# Reading a binder interface on a Rieske domain, one mutant at a time

Y87 is the residue to look at first: an aromatic side chain on a target loop, with acidic D38 and D74 elsewhere in the same site. The target is a Rieske 2Fe-2S domain-containing protein from a Dehalococcoidia bacterium, and domains of this family hold an iron-sulfur cluster with two cysteines and two histidines. The binder is a minibinder of 67 residues. Every structure and every effect on binding described here is computed by a prediction model; none is measured at the bench.

Target sequence: MLPACREAPFLMRAPHSRRSSLAQFVQAIPFTALKEGDVVPARLDAYYLAFYLLEGQPYCTDDLCTHEDNMLSDGGYVDGDEVECAYHGARFNLKTGRATRFPANSSIRSYPVEVRDGYVYVAVG

Binder, starting design: QSPLERMVERFSRIPEFRIVAFILERMLERGASNERMERTFRNRAEREANPTPVRIFLAALREAIAQ

Co-folded model of the target and the binder:
């Protein structure tokens, strides 16, 4: 459940350009940039994202590990459906973002993706 | 000792390269391909406000891979 907006929750003043319950899919990266076992970074506005290819399917999470300023794309290791931070070995499920190994004790966000015309699109927000 | 392992040893002794050397060491331990290692540090350089240390490291990585 989304928290209320800072002043007027989803009773929005600008219905087109603000938060809605339906996230917009925006083009992120070429699908060919994904390789099995890679953690591929992309930046979309203020979002620092990590993309994965697992059994031919794309997935997306935050790139920032939940402790310190470490990015999963900085040498992260993919083991099955988990991604491991190179720095301290924290692990997350790359499909859901859930923390699965200490020192990860809070989850990262996962984001819906789809593939259109050779590109991966992601719904942030 | 491989050229990449020597590179890790050399750069891990220099404070401004300690983090990238550590990342490279972890990638080697996990069997990362040369192409993935190069992409990783290229992507990091593109993200940094001051990319010069990472670019120096990346140049050394490319030389070590070519050996």

What does the starting binder place on this site? Helix 2 brings F22 to target Y87, I23 to D74, M27 to G75, and R26 and R30 to E84. Helix 3 brings R36 and R39 to D38, R44 and R47 to D74, T40 also to D74, and N43 to P41. Each mutant below is compared with the running best, which at first is this design.

## 1. R26G

Binder R26, on helix 2, forms a salt bridge with target E84, hydrogen-bonds to the backbone of A86 and rests against A86. R26G removes the whole side chain. I only have budget for variants that improve binding. Does R26G qualify?

Result: It doesn't; predicted binding goes down by a large margin, and R26 stays. The model no longer places the binder with confidence, so there are no new contacts to read. Glycine has no side chain to offer E84 or A86, which probably accounts for much of the loss.

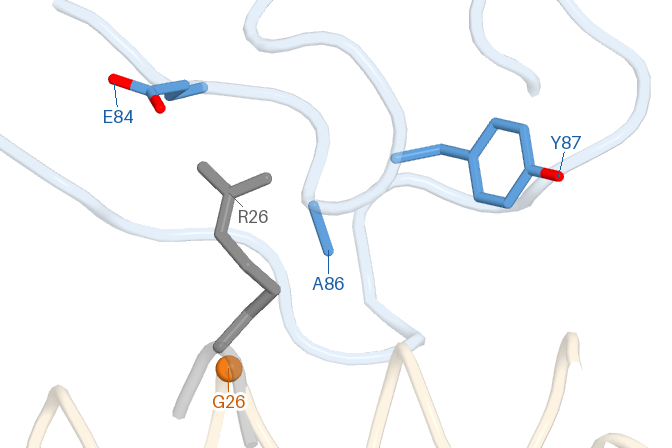
R26G, with the old side chain in gray, the new one in orange and target residues E84, A86 and Y87 in blue. Here and below, any dashes link polar atoms that lie close in one sampled model; some don't hold up in repeat predictions, and the text doesn't count them.

## 2. R39K

Binder R39, on helix 3, forms a salt bridge with target D38. R39K keeps the positive charge but changes the group that carries it. Label the R39K variant as gain, loss, or neutral with respect to binding.

Result: Loss, in the prediction, and a plain one; R39 stays. K39 makes only slight contact with D38, and the binder's pose moves. Since the charge is kept, charge alone seems not to be enough here; arginine's larger charged group may suit D38 better.

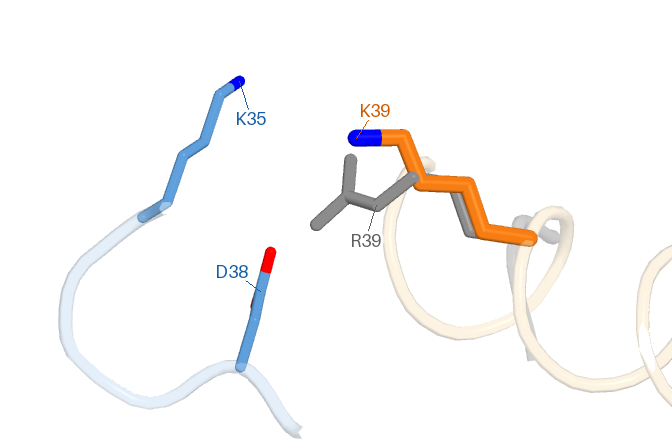
R39K, drawn with target residues K35 and D38.

## 3. A32F and N43W

Two changes come together. Binder A32, in the loop between helices 2 and 3, has no lasting contact with the target; N43, on helix 3, rests against target P41. Both become large aromatics. Does A32F with N43W reduce the binder's affinity for the target?

Result: No, it is predicted to raise it, and the double mutant becomes the running best. F32 now lies against G75 and Y77, while W43 covers D38, V40 and P41; R44 also gains packing on D74. The added aromatic surface likely helps, though the pair gives no way to divide the credit.

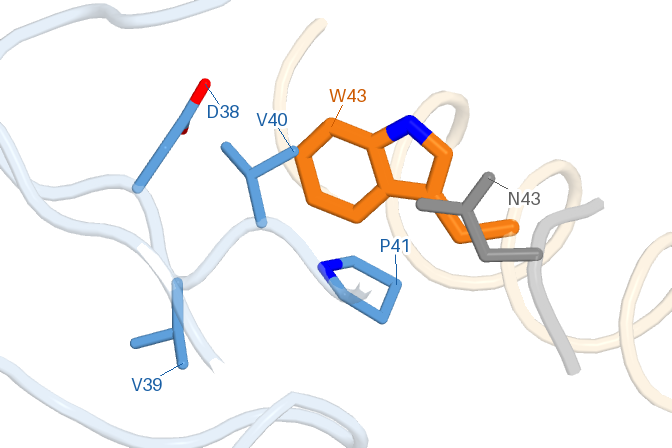
N43W, drawn with target residues D38, V39, V40 and P41.

## 4. R39Q and R44H

In the running best, binder R39 packs against target K35 and pairs with D38, while R44 both packs on D74 and pairs with it. R39Q removes one charge, and R44H swaps the other arginine for a smaller, mostly neutral ring. With respect to the target, would you kindly let me know whether this double mutant is predicted to be an improvement on the running best?

Result: No, a large step backward in the prediction; both arginines stay. No trustworthy pose emerges, so the new contacts are unknown. Weakening two positive partners of acidic residues at once is a likely cause, but neither change can be blamed separately.

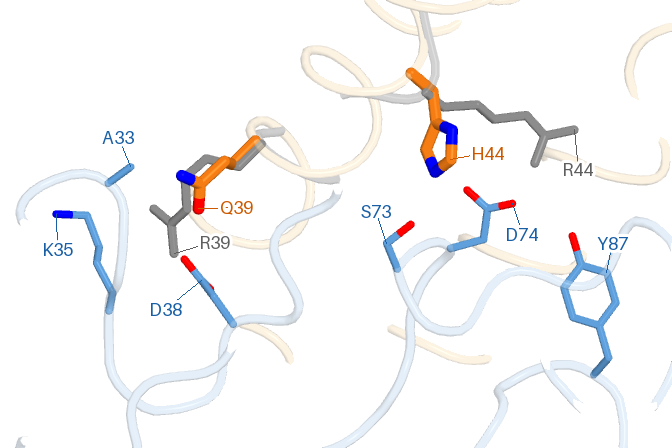
R39Q and R44H laid onto the earlier design's pose, with target residues A33, K35, D38, S73, D74 and Y87.

## 5. F32A and W43D

F32A restores the starting alanine in the loop, giving up packing on target G75 and Y77. W43D puts an acid where the tryptophan covers D38, V40 and P41. If it isn't too much trouble, could you let me know whether F32A with W43D is likely to hurt the interaction with the target?

Result: Yes, it likely hurts it, and badly; F32 and W43 stay. The model cannot settle on a binding pose. Both aromatic surfaces vanish, and D43 would bring negative charge towards target D38, so either change could contribute.

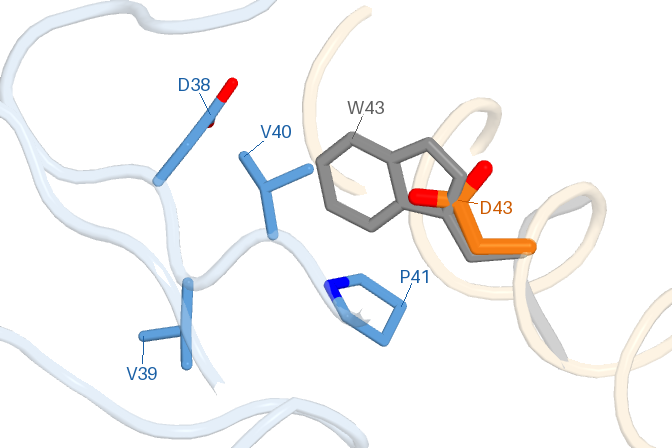
W43D laid onto the earlier design's pose, with target residues D38, V39, V40 and P41.

## 6. F22Y and R39I

Binder F22, on helix 2, packs on target Y87, and F22Y adds a hydroxyl to its ring. R39I replaces the arginine beside K35 and D38 with a greasy, uncharged side chain. Does the F22Y and R39I variant weaken or strengthen the association of the binder with the target?

Result: Weakens it, by a wide margin in the prediction, so neither change is kept. The binder's placement is too uncertain to give new contacts. Isoleucine cannot form R39's salt bridge, a probable part of the problem; the share due to F22Y remains open.

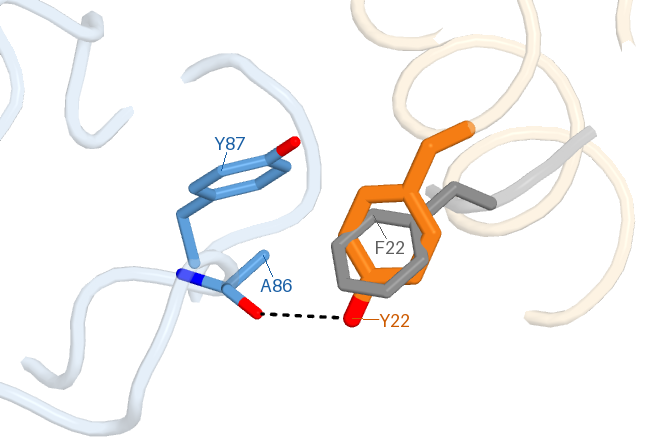
F22Y, drawn with target residues A86 and Y87.

## 7. I23L

Binder I23, on helix 2, packs on target D74 and Y87. I23L keeps the size and greasiness and alters only the branching. I only have budget for variants that improve binding. Does I23L qualify?

Result: It qualifies; predicted binding goes up, and L23 joins the running best. L23 touches the same two residues, while R26 loses its packing on A86 and R44 its packing on D74. The contact list therefore doesn't explain the gain; a better fit of leucine's shape is only a possibility.

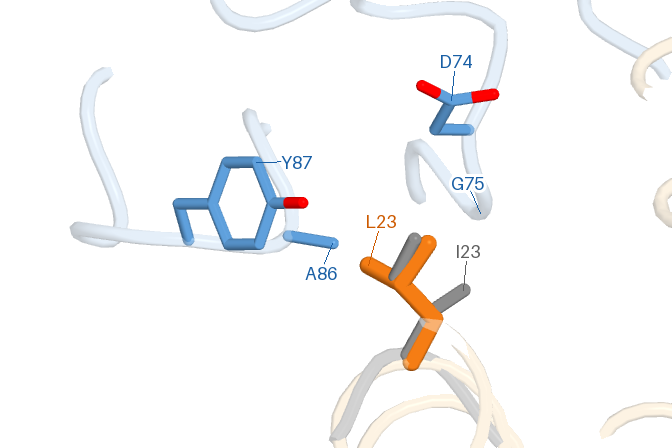
I23L, drawn with target residues D74, G75, A86 and Y87.

## 8. F22L and F32L

Two phenylalanines change to leucine together: F22, which packs on target Y87, and F32, which packs on G75 and Y77. Label the F22L and F32L variant as gain, loss, or neutral with respect to binding.

Result: Loss, a plain one in the prediction, and both phenylalanines stay. L22 hardly meets Y87, and L32 keeps G75 but not Y77. R26 and R39 pick up hydrogen bonds to the backbones of Y87 and V39, yet R39 loses K35 and W43 loses D38 and V40. Leucine has no aromatic ring to set against the two tyrosines, which may be why.

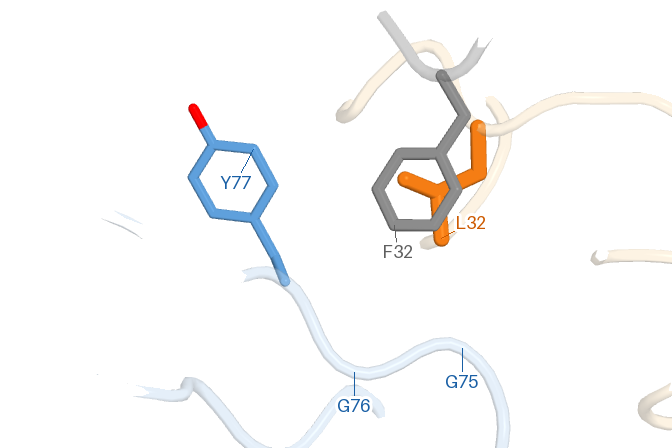
F32L, drawn with target residues G75, G76 and Y77.

## 9. F32Y and R39H

F32Y keeps the ring that packs on target G75 and Y77 but adds a polar hydroxyl. R39H replaces the arginine that packs on K35 and pairs with D38. Does F32Y with R39H reduce the binder's affinity for the target?

Result: Yes, the model expects a large reduction, and the running best is unchanged. It gives no reliable pose for the pair. Histidine is smaller and mostly uncharged, so a weaker hold on D38 is a fair guess; the effect of F32Y alone is unknown.

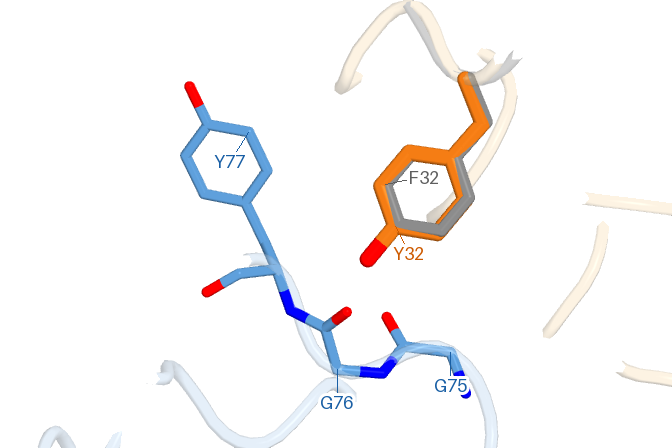
F32Y laid onto the earlier design's pose, with target residues G75, G76 and Y77.

## 10. I19F and F32N

Binder I19, on helix 2, only grazes target Y87 in this running best, and I19F enlarges it. F32N swaps the loop phenylalanine, packed on G75 and Y77, for a small polar side chain. With respect to the target, would you kindly let me know whether this variant is predicted to be an improvement on the running best?

Result: No, a big step backward by prediction; I19 and F32 remain. The complex has no dependable modelled pose. Asparagine offers little greasy surface to Y77, a plausible reason, but I19F may matter too.

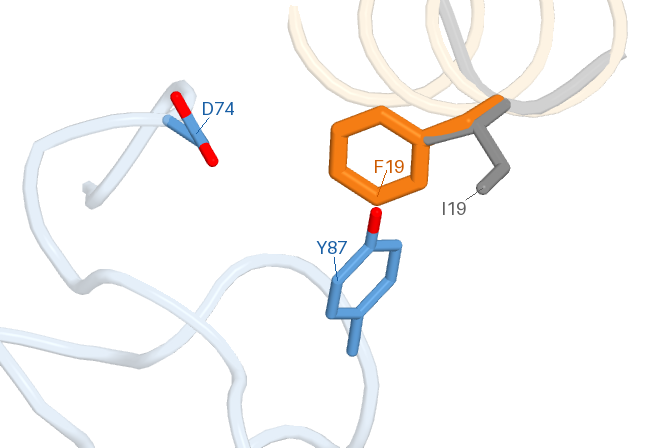
I19F laid onto the earlier design's pose, with target residues D74 and Y87.

## 11. R6A and L23I

Binder R6, on helix 1, has no lasting target contact. L23 packs on target D74 and Y87, and L23I returns it to the starting isoleucine. If it isn't too much trouble, could you let me know whether R6A with L23I is likely to hurt the interaction with the target?

Result: Yes, it likely hurts it, and severely; the running best keeps R6 and L23. A6 still touches nothing on the target. I23 packs on D74 but no longer on Y87, while R39 loses K35 and W43 loses D38. The lost packing fits the drop, though R6A cannot be cleared of a part in it.

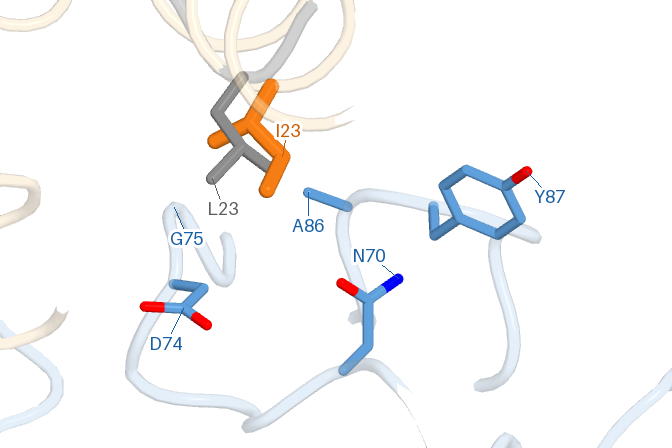
L23I, drawn with target residues N70, D74, G75, A86 and Y87.

## 12. V20F and E25R

Binder V20 and E25 both sit on helix 2 without a lasting contact to the target. V20F adds a large aromatic, and E25R reverses a charge. Does the V20F and E25R variant weaken or strengthen the association of the binder with the target?

Result: Strengthens it, according to the model, and both changes enter the running best. Neither new side chain meets the target, and L23 even loses its packing on D74. The contacts don't explain this gain, and the two changes are not separated.

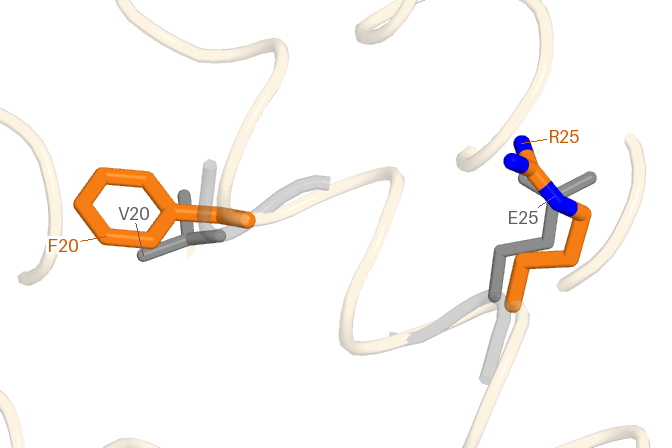
V20F and E25R, with no target residue close enough to be drawn.

## 13. R36F

Binder R36, on helix 3, hydrogen-bonds to the backbones of target G37 and G76 and both packs on and pairs with D38. R36F puts an uncharged ring there. I only have budget for variants that improve binding. Does R36F qualify?

Result: It doesn't; predicted binding falls sharply, and R36 stays. The model loses confidence in where the binder sits. Phenylalanine can replace neither the salt bridge nor the side-chain hydrogen bonds, which is the likely reason.

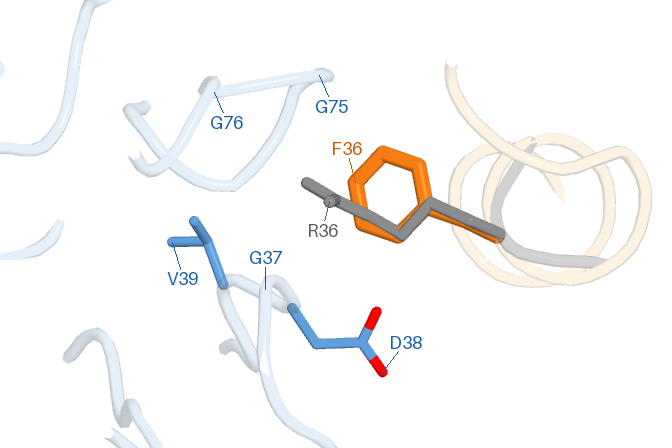
R36F laid onto the earlier design's pose, with target residues G37, D38, V39, G75 and G76.

## 14. R30K and R39E

Binder R30, on helix 2, packs on target Y77 and pairs with E84, although R91 and R101 place like charge nearby. R30K keeps its charge. R39E reverses the charge beside K35 and D38. Label the R30K and R39E variant as gain, loss, or neutral with respect to binding.

Result: Loss, and a large one in the prediction; both arginines stay. No confident arrangement is found. Glutamate facing D38 should repel it, a probable contributor, while R30K is not tested separately.

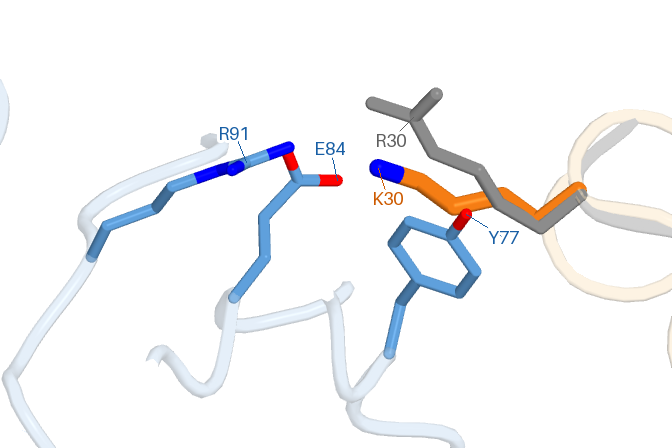
R30K laid onto the earlier design's pose, with target residues Y77, E84 and R91.

## 15. L23F

Binder L23 now packs on target Y87 alone. L23F trades it for a larger aromatic. Does L23F reduce the binder's affinity for the target?

Result: Yes, the model predicts a strong reduction, and L23 stays. F23 itself touches more, reaching D74, A86 and Y87, but R44 loses its hydrogen bond to Y87 and R47 its packing on M71. The bulkier ring may disturb its neighbours; more contact at one position is not a gain overall.

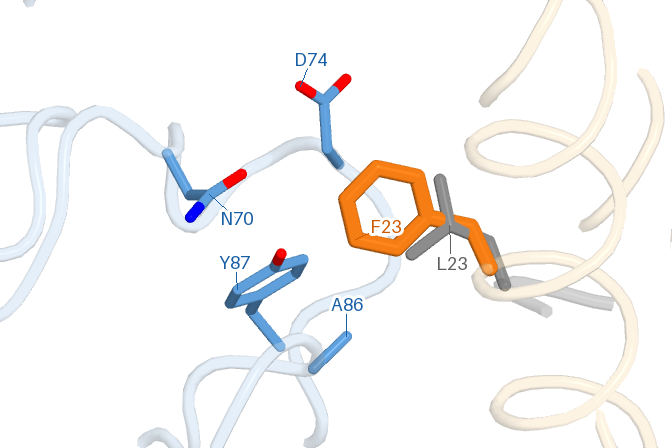
L23F, drawn with target residues N70, D74, A86 and Y87.

## 16. I19N

Binder I19 now packs properly on target Y87. I19N replaces that greasy side chain with a polar one. With respect to the target, would you kindly let me know whether the I19N variant is predicted to be an improvement on the running best?

Result: No, a large step backward in the prediction, and I19 stays. N19 has no lasting contact with the target, and R44 loses its hydrogen bond to Y87. Polar asparagine is probably a poor partner for the tyrosine's ring.

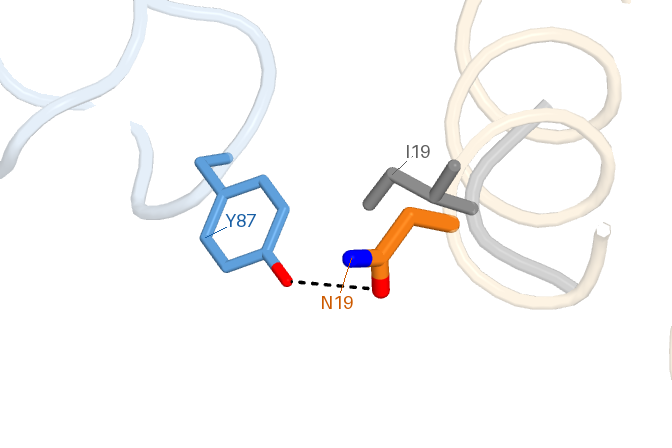
I19N, drawn with target residue Y87.

## 17. F32N and R36L

F32N again puts a polar side chain where phenylalanine packs on target G75 and Y77. R36L removes the charge that pairs with D38, along with the hydrogen bonds to the backbones of G37 and G76. If it isn't too much trouble, could you let me know whether F32N with R36L is likely to hurt the interaction with the target?

Result: Yes, it likely hurts it, and heavily; neither change is kept. The modelled pose is again unreliable. Leucine cannot make R36's charged contacts, which probably matters, but the loss belongs to the pair.

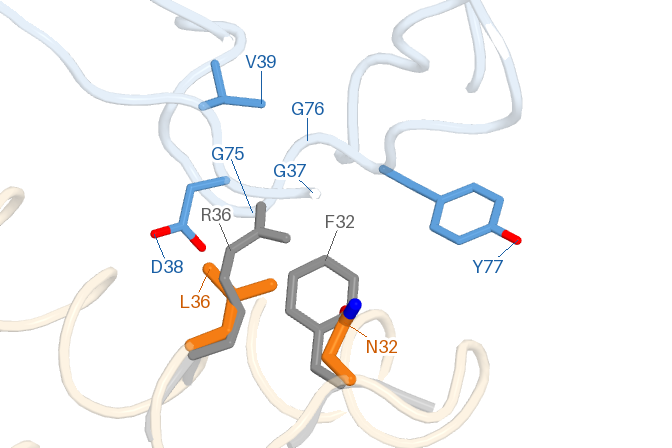
F32N and R36L laid onto the earlier design's pose, with target residues G37, D38, V39, G75, G76 and Y77.

## Which design comes out ahead?

The overall best is the mutant from trial 12, carrying A32F, N43W, I23L, V20F and E25R. It is predicted to bind far better than the starting design.

Binder, final design: QSPLERMVERFSRIPEFRIFAFLLRRMLERGFSNERMERTFRWRAEREANPTPVRIFLAALREAIAQ

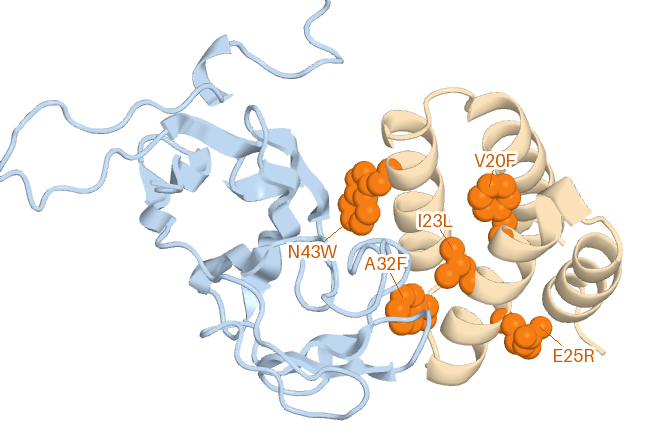
The whole final complex, target in pale blue and binder in pale orange, with the side chains that differ from the start as orange spheres.

## What does this target want from a binder?

The predictions favor arginines facing the acidic residues. R36 and R39 serve D38, R44 and R47 serve D74, R30 serves E84, and R26 holds the backbone of A86. Losing R26 or R36 alone is costly in the model. At R39 even lysine is predicted to be worse, and glutamine, isoleucine, histidine and glutamate all appear in losing pairs. R30 and R44 were changed only alongside R39, so their own weight is uncertain, and R47 was never changed.

Around Y87, the predictions favor greasy side chains of the right size: isoleucine at 19, phenylalanine at 22 and leucine at 23. Asparagine at 19 and phenylalanine at 23 each fail alone in the model; the alternatives at 22 were tried only in pairs.

Phenylalanine at 32, against G75 and Y77, and tryptophan at 43, against D38, V40 and P41, arrive together in a predicted gain. Every replacement tried at either position belongs to a losing pair, so both look worth keeping, with their separate shares unknown.

What should a designer avoid? Acids facing D38 or D74, polar side chains against the tyrosines, and extra bulk at 23. Positions away from the target deserve attention too: V20F with E25R improves the prediction without touching it, for reasons the contacts don't show.